Nanobody mutations against a Gossypium pentatricopeptide repeat protein

The target was a pentatricopeptide repeat-containing protein from cotton (Gossypium), or possibly one domain of it. The site was a helical surface where hydrophobic side chains lay among acidic residues and arginines.

Target sequence: MFRHTFHSYSAMSHFLIAHNMFPQARFLLNFVVSRKGKGSASSVWALVLETKGTHQCNFVFDSLMIAYIDLGFFFFSDAIQCFGLVRNHKLRVPFRGCQYLLDRMMKISSLIVSLGFYMEILEYGFPPNMYSFNILMNKLCREDLIKDVQIVFDEIERRGLNASIVSFNTFFQQIL

Starting nanobody (VHH, 112 residues): EVQLVESGGGLVQAGGSLRLSCVASGITLGGKFLAWYRQPPGNERDWVATIFRRLRLYADSVKGRFTVSRDNAKNTLYLQMNSLEPEDTATYYCWDFANNIWGQGTLVTVSS

A model of the two together, with the target as the first chain:
Amino acid sequence: MFRHTFHSYSAMSHFLIAHNMFPQARFLLNFVVSRKGKGSASSVWALVLETKGTHQCNFVFDSLMIAYIDLGFFFFSDAIQCFGLVRNHKLRVPFRGCQYLLDRMMKISSLIVSLGFYMEILEYGFPPNMYSFNILMNKLCREDLIKDVQIVFDEIERRGLNASIVSFNTFFQQIL
Amino acid sequence: EVQLVESGGGLVQAGGSLRLSCVASGITLGGKFLAWYRQPPGNERDWVATIFRRLRLYADSVKGRFTVSRDNAKNTLYLQMNSLEPEDTATYYCWDFANNIWGQGTLVTVSS
């Protein structure tokens, strides 16, 4: 019974997204991922790609990532794997999914995992922004990497983020 | 198939040095976010060092003693460990973040 439902829910999710019905698509994707469980990213991702028909895949992988993230911290690795599959298939960057995961990681994941994700999505074309940068810098400061803030800042700036001198000095003075 | 294989572990006296290697197959390591972790006996894995492009980060406990590097031609990640202490005794793992792939580990034992 659930196997037919998975295929149908995946196919319907593409239709719903094409009609801007994102909450409804996420409900169907959440059902699929919750029943498939941890470690299912590869198979669900393949199912979603297989069932796209003539639809564009522009936002479905954002919704799939969010569905995993909403299941909680235990499923963040599945969301990261979904991003990796999008990257490996050279599909459009799932900006909303990436930002949603990054926001959640900054609260509860280790600094190195959060940094790894941020650097990898920047490499694939996630646009740098001051919001994500400031949250990451604050996390660096709180997790005993204060002396490395400048090095991380320089690497991110090289990718086209022009953090204002005021923002940087404010963080530096608050930490020191 | 993607694999990471660590080597270079062994027994060394305190104050000594070792260089660990992590050879990748099935992926190219260049430009990737890579890390070294270590698992002391009976403990959880602890982060040691990270390399990404020009970025080099180290845990406070190893700063100034350990150096992470990468040789893209050999598709190999390195960890140079100097001034080793008994507290550095652990199984060392390399980690590829994007693919969530770990090596099998290489044991380093530092005797007093």

All structures and binding effects here were computed, so experiments might show something different. Residues are numbered sequentially along each chain, not by an antibody scheme. The baseline means the best design at the start of a round.

Round 1. Leu55→Val shortened a CDR2 side chain that rested against target Ile151, Val152 and Glu155. In the prediction, the variant seemed to bind less strongly than the baseline. It could not be placed reliably, but valine may have been too short to reach this patch.

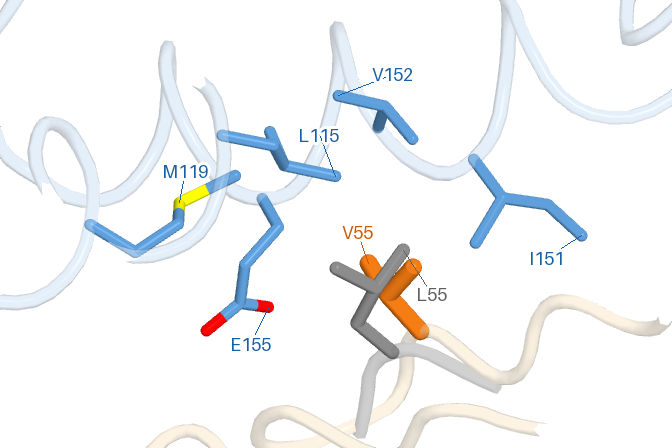
Leu55→Val near target Ile151, Val152 and Glu155, with the old side chain gray, the new one orange and target residues blue. In every panel, a dashed line is a polar contact in that particular model; the discussion ignores those that don't recur across predictions.

Round 2. Phe33→Leu replaced a CDR1 residue that contacted target Ile112, Leu115, Gly116, Met119 and Glu120, with a backbone hydrogen bond to Glu120. The mutation was predicted to be highly detrimental relative to the baseline. No dependable binding geometry emerged. Glycine leaves a shallow hollow on a helix, which a flat ring probably covered better than branched leucine.

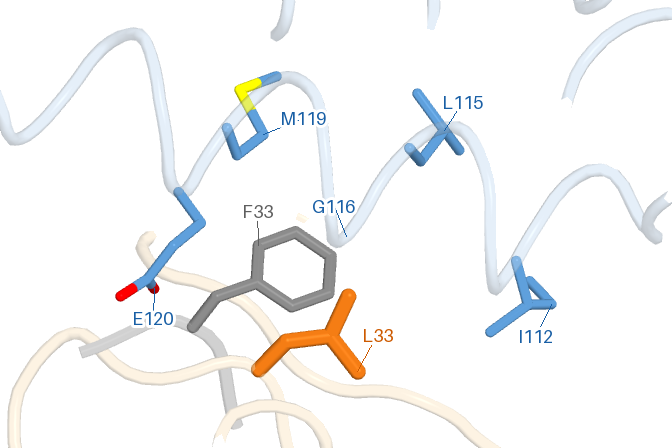
Phe33→Leu beside target Ile112, Gly116 and Glu120.

Round 3. Phe97→Tyr added a hydroxyl to a CDR3 ring lying against target Ile80, Val113, Gly116, Phe117 and Glu120. The variant was modelled as a far weaker binder than the baseline. Its contacts were uncertain, but burying a hydroxyl in this largely nonpolar patch may have been costly.

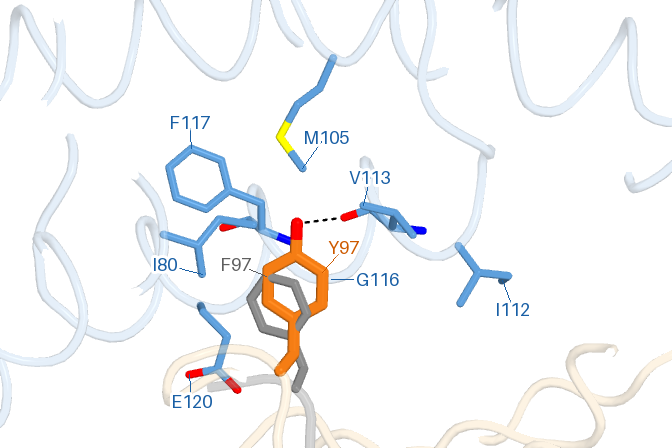
Phe97→Tyr among target Ile80, Val113 and Phe117.

Round 4. Leu57→Phe enlarged a CDR2 residue that touched target Asp148 and Val152. The change hurt predicted binding badly. The variant had no convincing placement, perhaps because the rigid ring did not fit the space leucine had occupied.

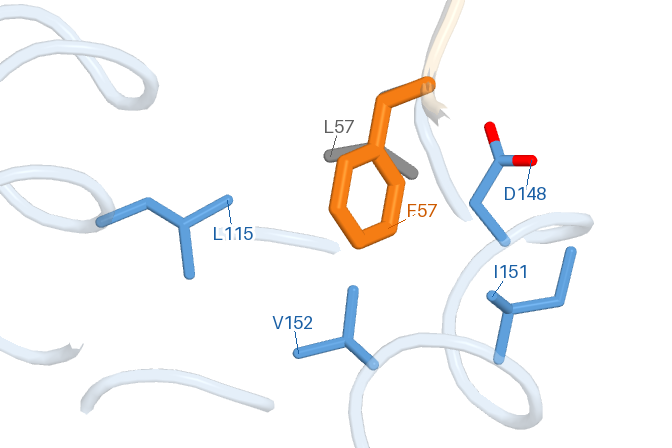
Leu57→Phe overlaid on the earlier design's pose, near target Asp148 and Val152.

Round 5. Trp95→Ile changed a CDR3 residue that only grazed target Ile112 and Val113. Following the mutation, the complex was computed to be much less stable. Its arrangement was unclear, and such light original contacts did not explain the loss. Tryptophan may have supported the nanobody's own loops.

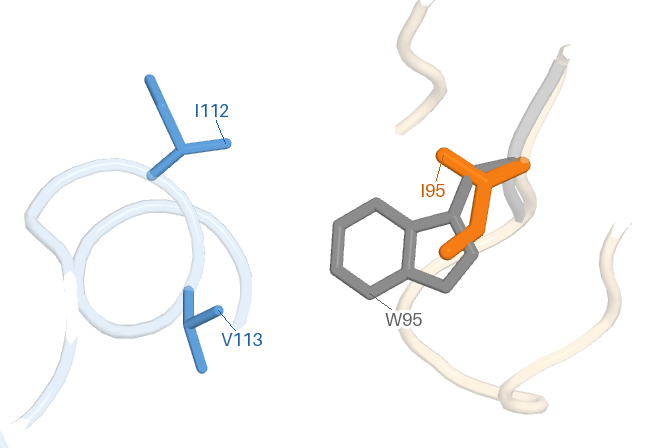
Trp95→Ile superimposed on the earlier design's pose, beside target Ile112 and Val113.

Round 6. Phe52→Ser removed a CDR2 ring that sat against target Met119, Glu123 and Arg159. The predicted effect on binding was strongly negative. The new contacts could not be established, but serine presumably failed to cover the methionine and the carbon stems of the two charged residues.

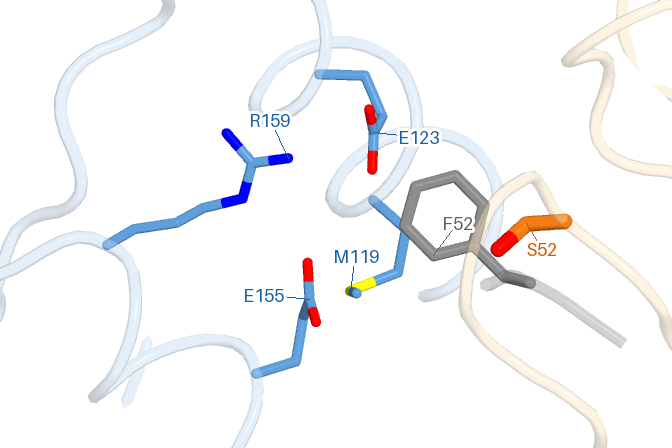
Phe52→Ser with target Met119, Glu123 and Arg159.

Round 7. Thr50→Ser took a methyl group from a CDR2 residue that brushed target Ile112. The modelled variant appeared to bind more strongly than the baseline, and Ser50 was carried forward. Serine touched Ile112 just as lightly, while binder Lys32 came near the similarly charged target Arg87. Neither observation explained the gain.

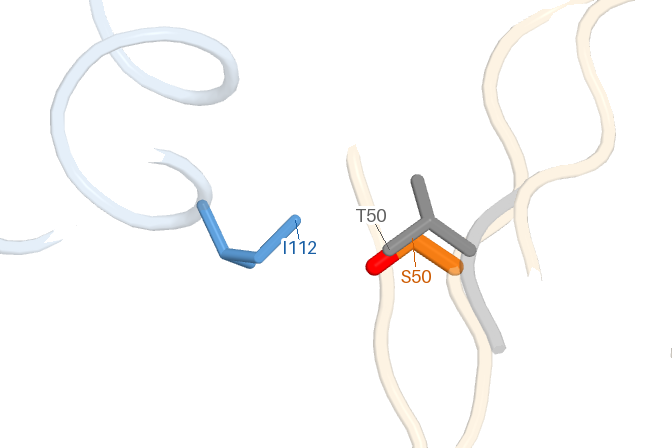
Thr50→Ser next to target Ile112.

Round 8. Phe97→Val shrank the side chain that contacted target Ile80, Val113, Gly116, Phe117 and Glu120. The mutation was predicted to be roughly neutral relative to the baseline and was not kept. Valine retained only Val113, while binder Ala98 gained a contact with target Phe117, possibly compensating. An aromatic ring was apparently not essential here.

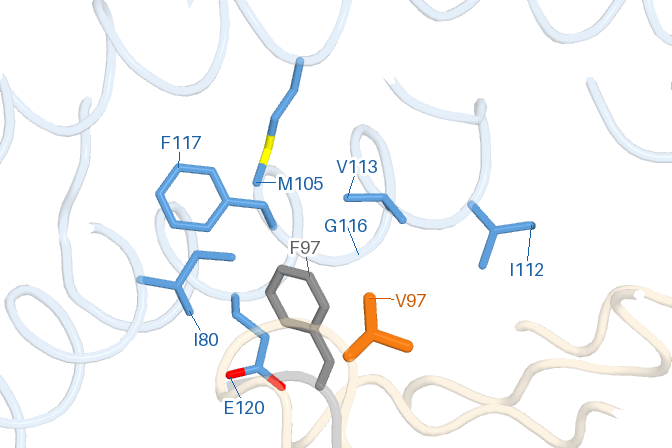
Phe97→Val among target Ile80, Val113 and Phe117.

Round 9. Lys32→Asp reversed the charge of the CDR1 residue near target Arg87. The variant was computed to be a much weaker binder than the baseline. No trustworthy complex was obtained. Although aspartate could attract Arg87, nearby target Glu120 may have repelled it.

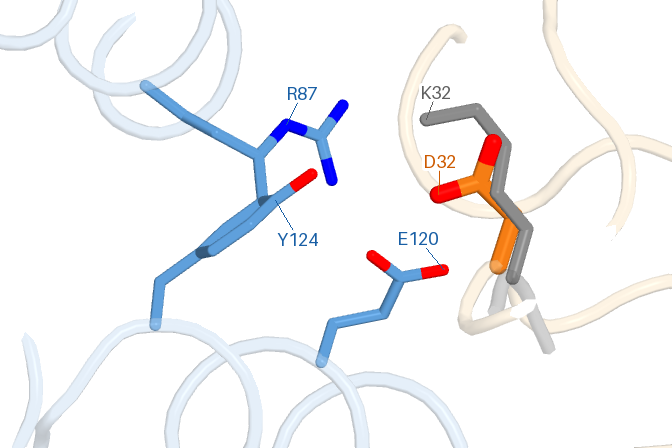
Lys32→Asp overlaid on the earlier design's pose, with target Arg87, Glu120 and Tyr124.

Round 10. Leu55→Phe put a ring where leucine touched target Ile151 and Val152. The change severely hurt modelled binding. The nanobody's position became uncertain. Together with the valine result, this suggested a space suited to leucine's length and shape.

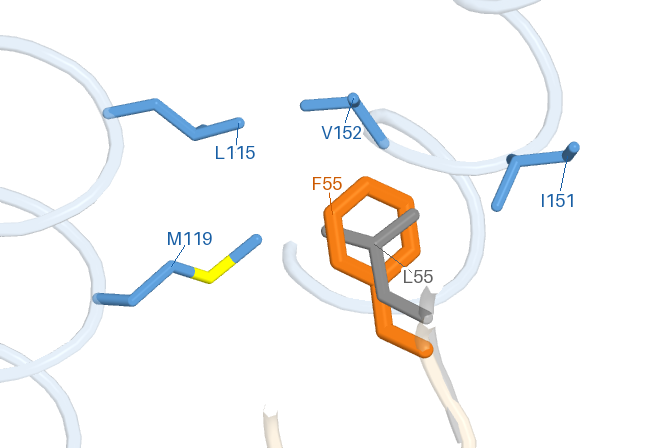
Leu55→Phe near target Met119, Ile151 and Val152.

Round 11. Phe97→Met substituted a flexible chain for the ring against target Ile80, Val113, Gly116, Phe117 and Glu120. Following the mutation, the complex was predicted to be more stable, and Met97 joined Ser50 in the baseline. Methionine kept the contacts with Gly116, Phe117 and Glu120. Binder Lys32 settled against target Arg87 and binder Leu55 against target Met119, while binder Phe33 lost target Leu115. A pliable, nonpolar chain may have let the whole interface seat better.

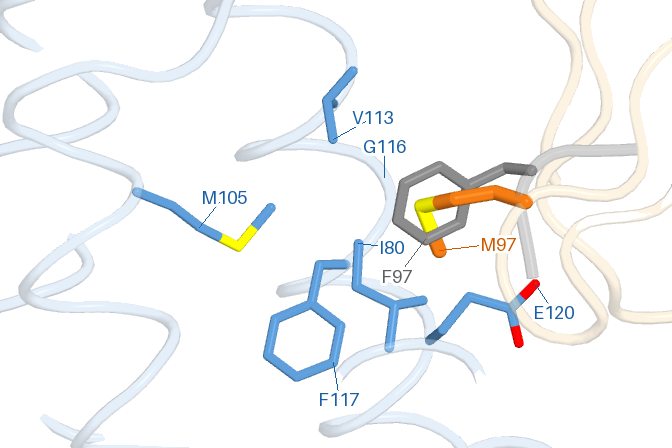
Phe97→Met beside target Gly116, Phe117 and Glu120.

Round 12. Phe33→Tyr added a hydroxyl to the ring that now lay on target Ile112, Gly116 and Glu120. The computed effect on binding was strongly negative. Tyrosine kept the Gly116 and Glu120 contacts, including the backbone hydrogen bond, but traded packing against Ile112 for a hydrogen bond to that residue's backbone. Binder Lys32 also lost its packing with target Arg87. The new bond probably did not repay the cost of accommodating the hydroxyl.

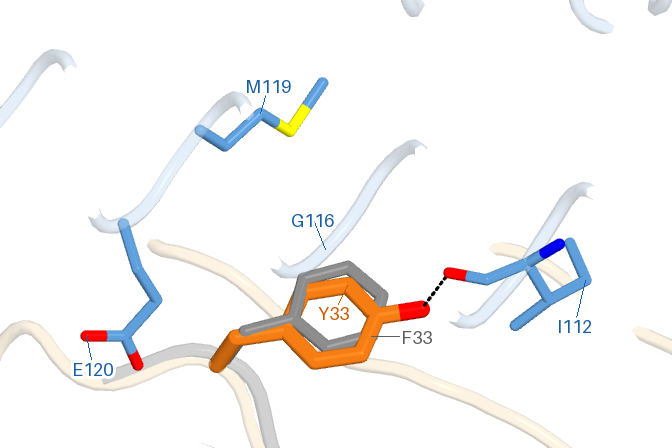
Phe33→Tyr with target Ile112, Gly116 and Glu120.

Round 13. Phe33→Leu again removed the ring over target Ile112, Gly116 and Glu120, now with Ser50 and Met97 present. In the prediction, the variant seemed to bind far less strongly than the baseline. As before, it could not be positioned reliably, suggesting that the retained mutations had not eased the need for phenylalanine.

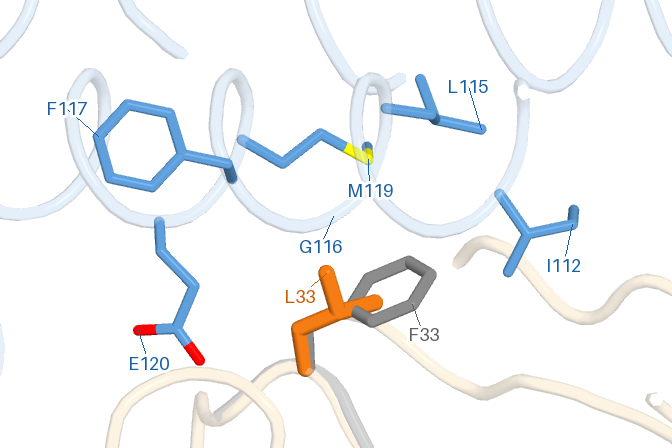
Phe33→Leu superimposed on the earlier design's pose, near target Ile112, Gly116 and Glu120.

Round 14. Ala98→Ser added a hydroxyl to a CDR3 residue that by then touched target Phe83. The mutation was predicted to be beneficial relative to the baseline and was kept. Serine hydrogen-bonded to target Arg87 and Glu120. Binder Phe52 also gained contact with Glu120, binder Met97 reached target Ile80, and binder Asp60 no longer lay near the like charge of target Asp144. This hydroxyl probably helped because it found two charged partners while adding little bulk.

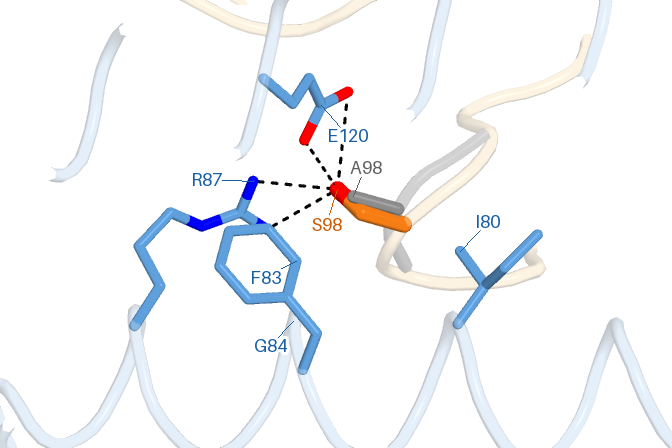
Ala98→Ser among target Phe83, Arg87 and Glu120.

Round 15. Phe52→Ser was repeated on the new baseline, where the ring contacted target Met119, Glu120, Glu123 and Arg159. The variant was modelled as a weaker binder and was dropped. Serine only skimmed Met119 and Arg159, pointing to lost packing as the likely cause, as in round 6.

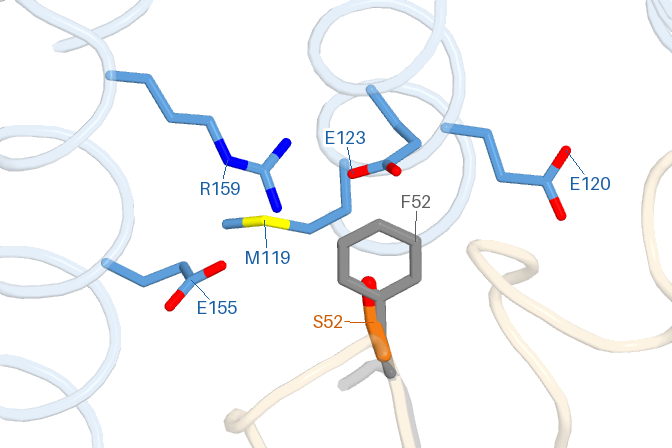
Phe52→Ser beside target Met119, Glu120, Glu123 and Arg159.

The best design overall was Thr50→Ser/Phe97→Met/Ala98→Ser. It was predicted to bind far better than the starting nanobody, and its interface was modelled with confidence.

Final sequence: EVQLVESGGGLVQAGGSLRLSCVASGITLGGKFLAWYRQPPGNERDWVASIFRRLRLYADSVKGRFTVSRDNAKNTLYLQMNSLEPEDTATYYCWDMSNNIWGQGTLVTVSS

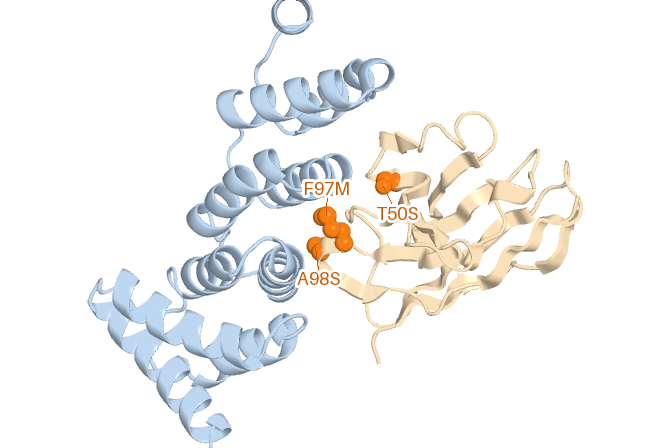
The final complex, with the target pale blue, the binder pale orange and the side chains changed from the start as orange spheres.

The predictions favored a binder with closely fitted nonpolar side chains: Phe33 over target Ile112 and Gly116, Phe52 on target Met119 and its charged neighbors, Leu55 on target Ile151 and Val152, and Leu57 beside target Asp148. At binder position 97, facing target Ile80 and Phe117, flexible methionine did best. Small, polar Ser98 suited target Arg87 and Glu120. Ser50, Trp95 and Lys32 were also preferred in the binder, for less clear reasons. Salt bridges from binder Arg53 to target Glu123 and from binder Lys63 to target Asp148 appeared in both the starting and final designs but were not tested.

The predictions disfavored tyrosine at binder positions 33 and 97, smaller replacements for the rings at 33, 52 and 95, phenylalanine at 55 or 57, valine at 55, and aspartate at 32.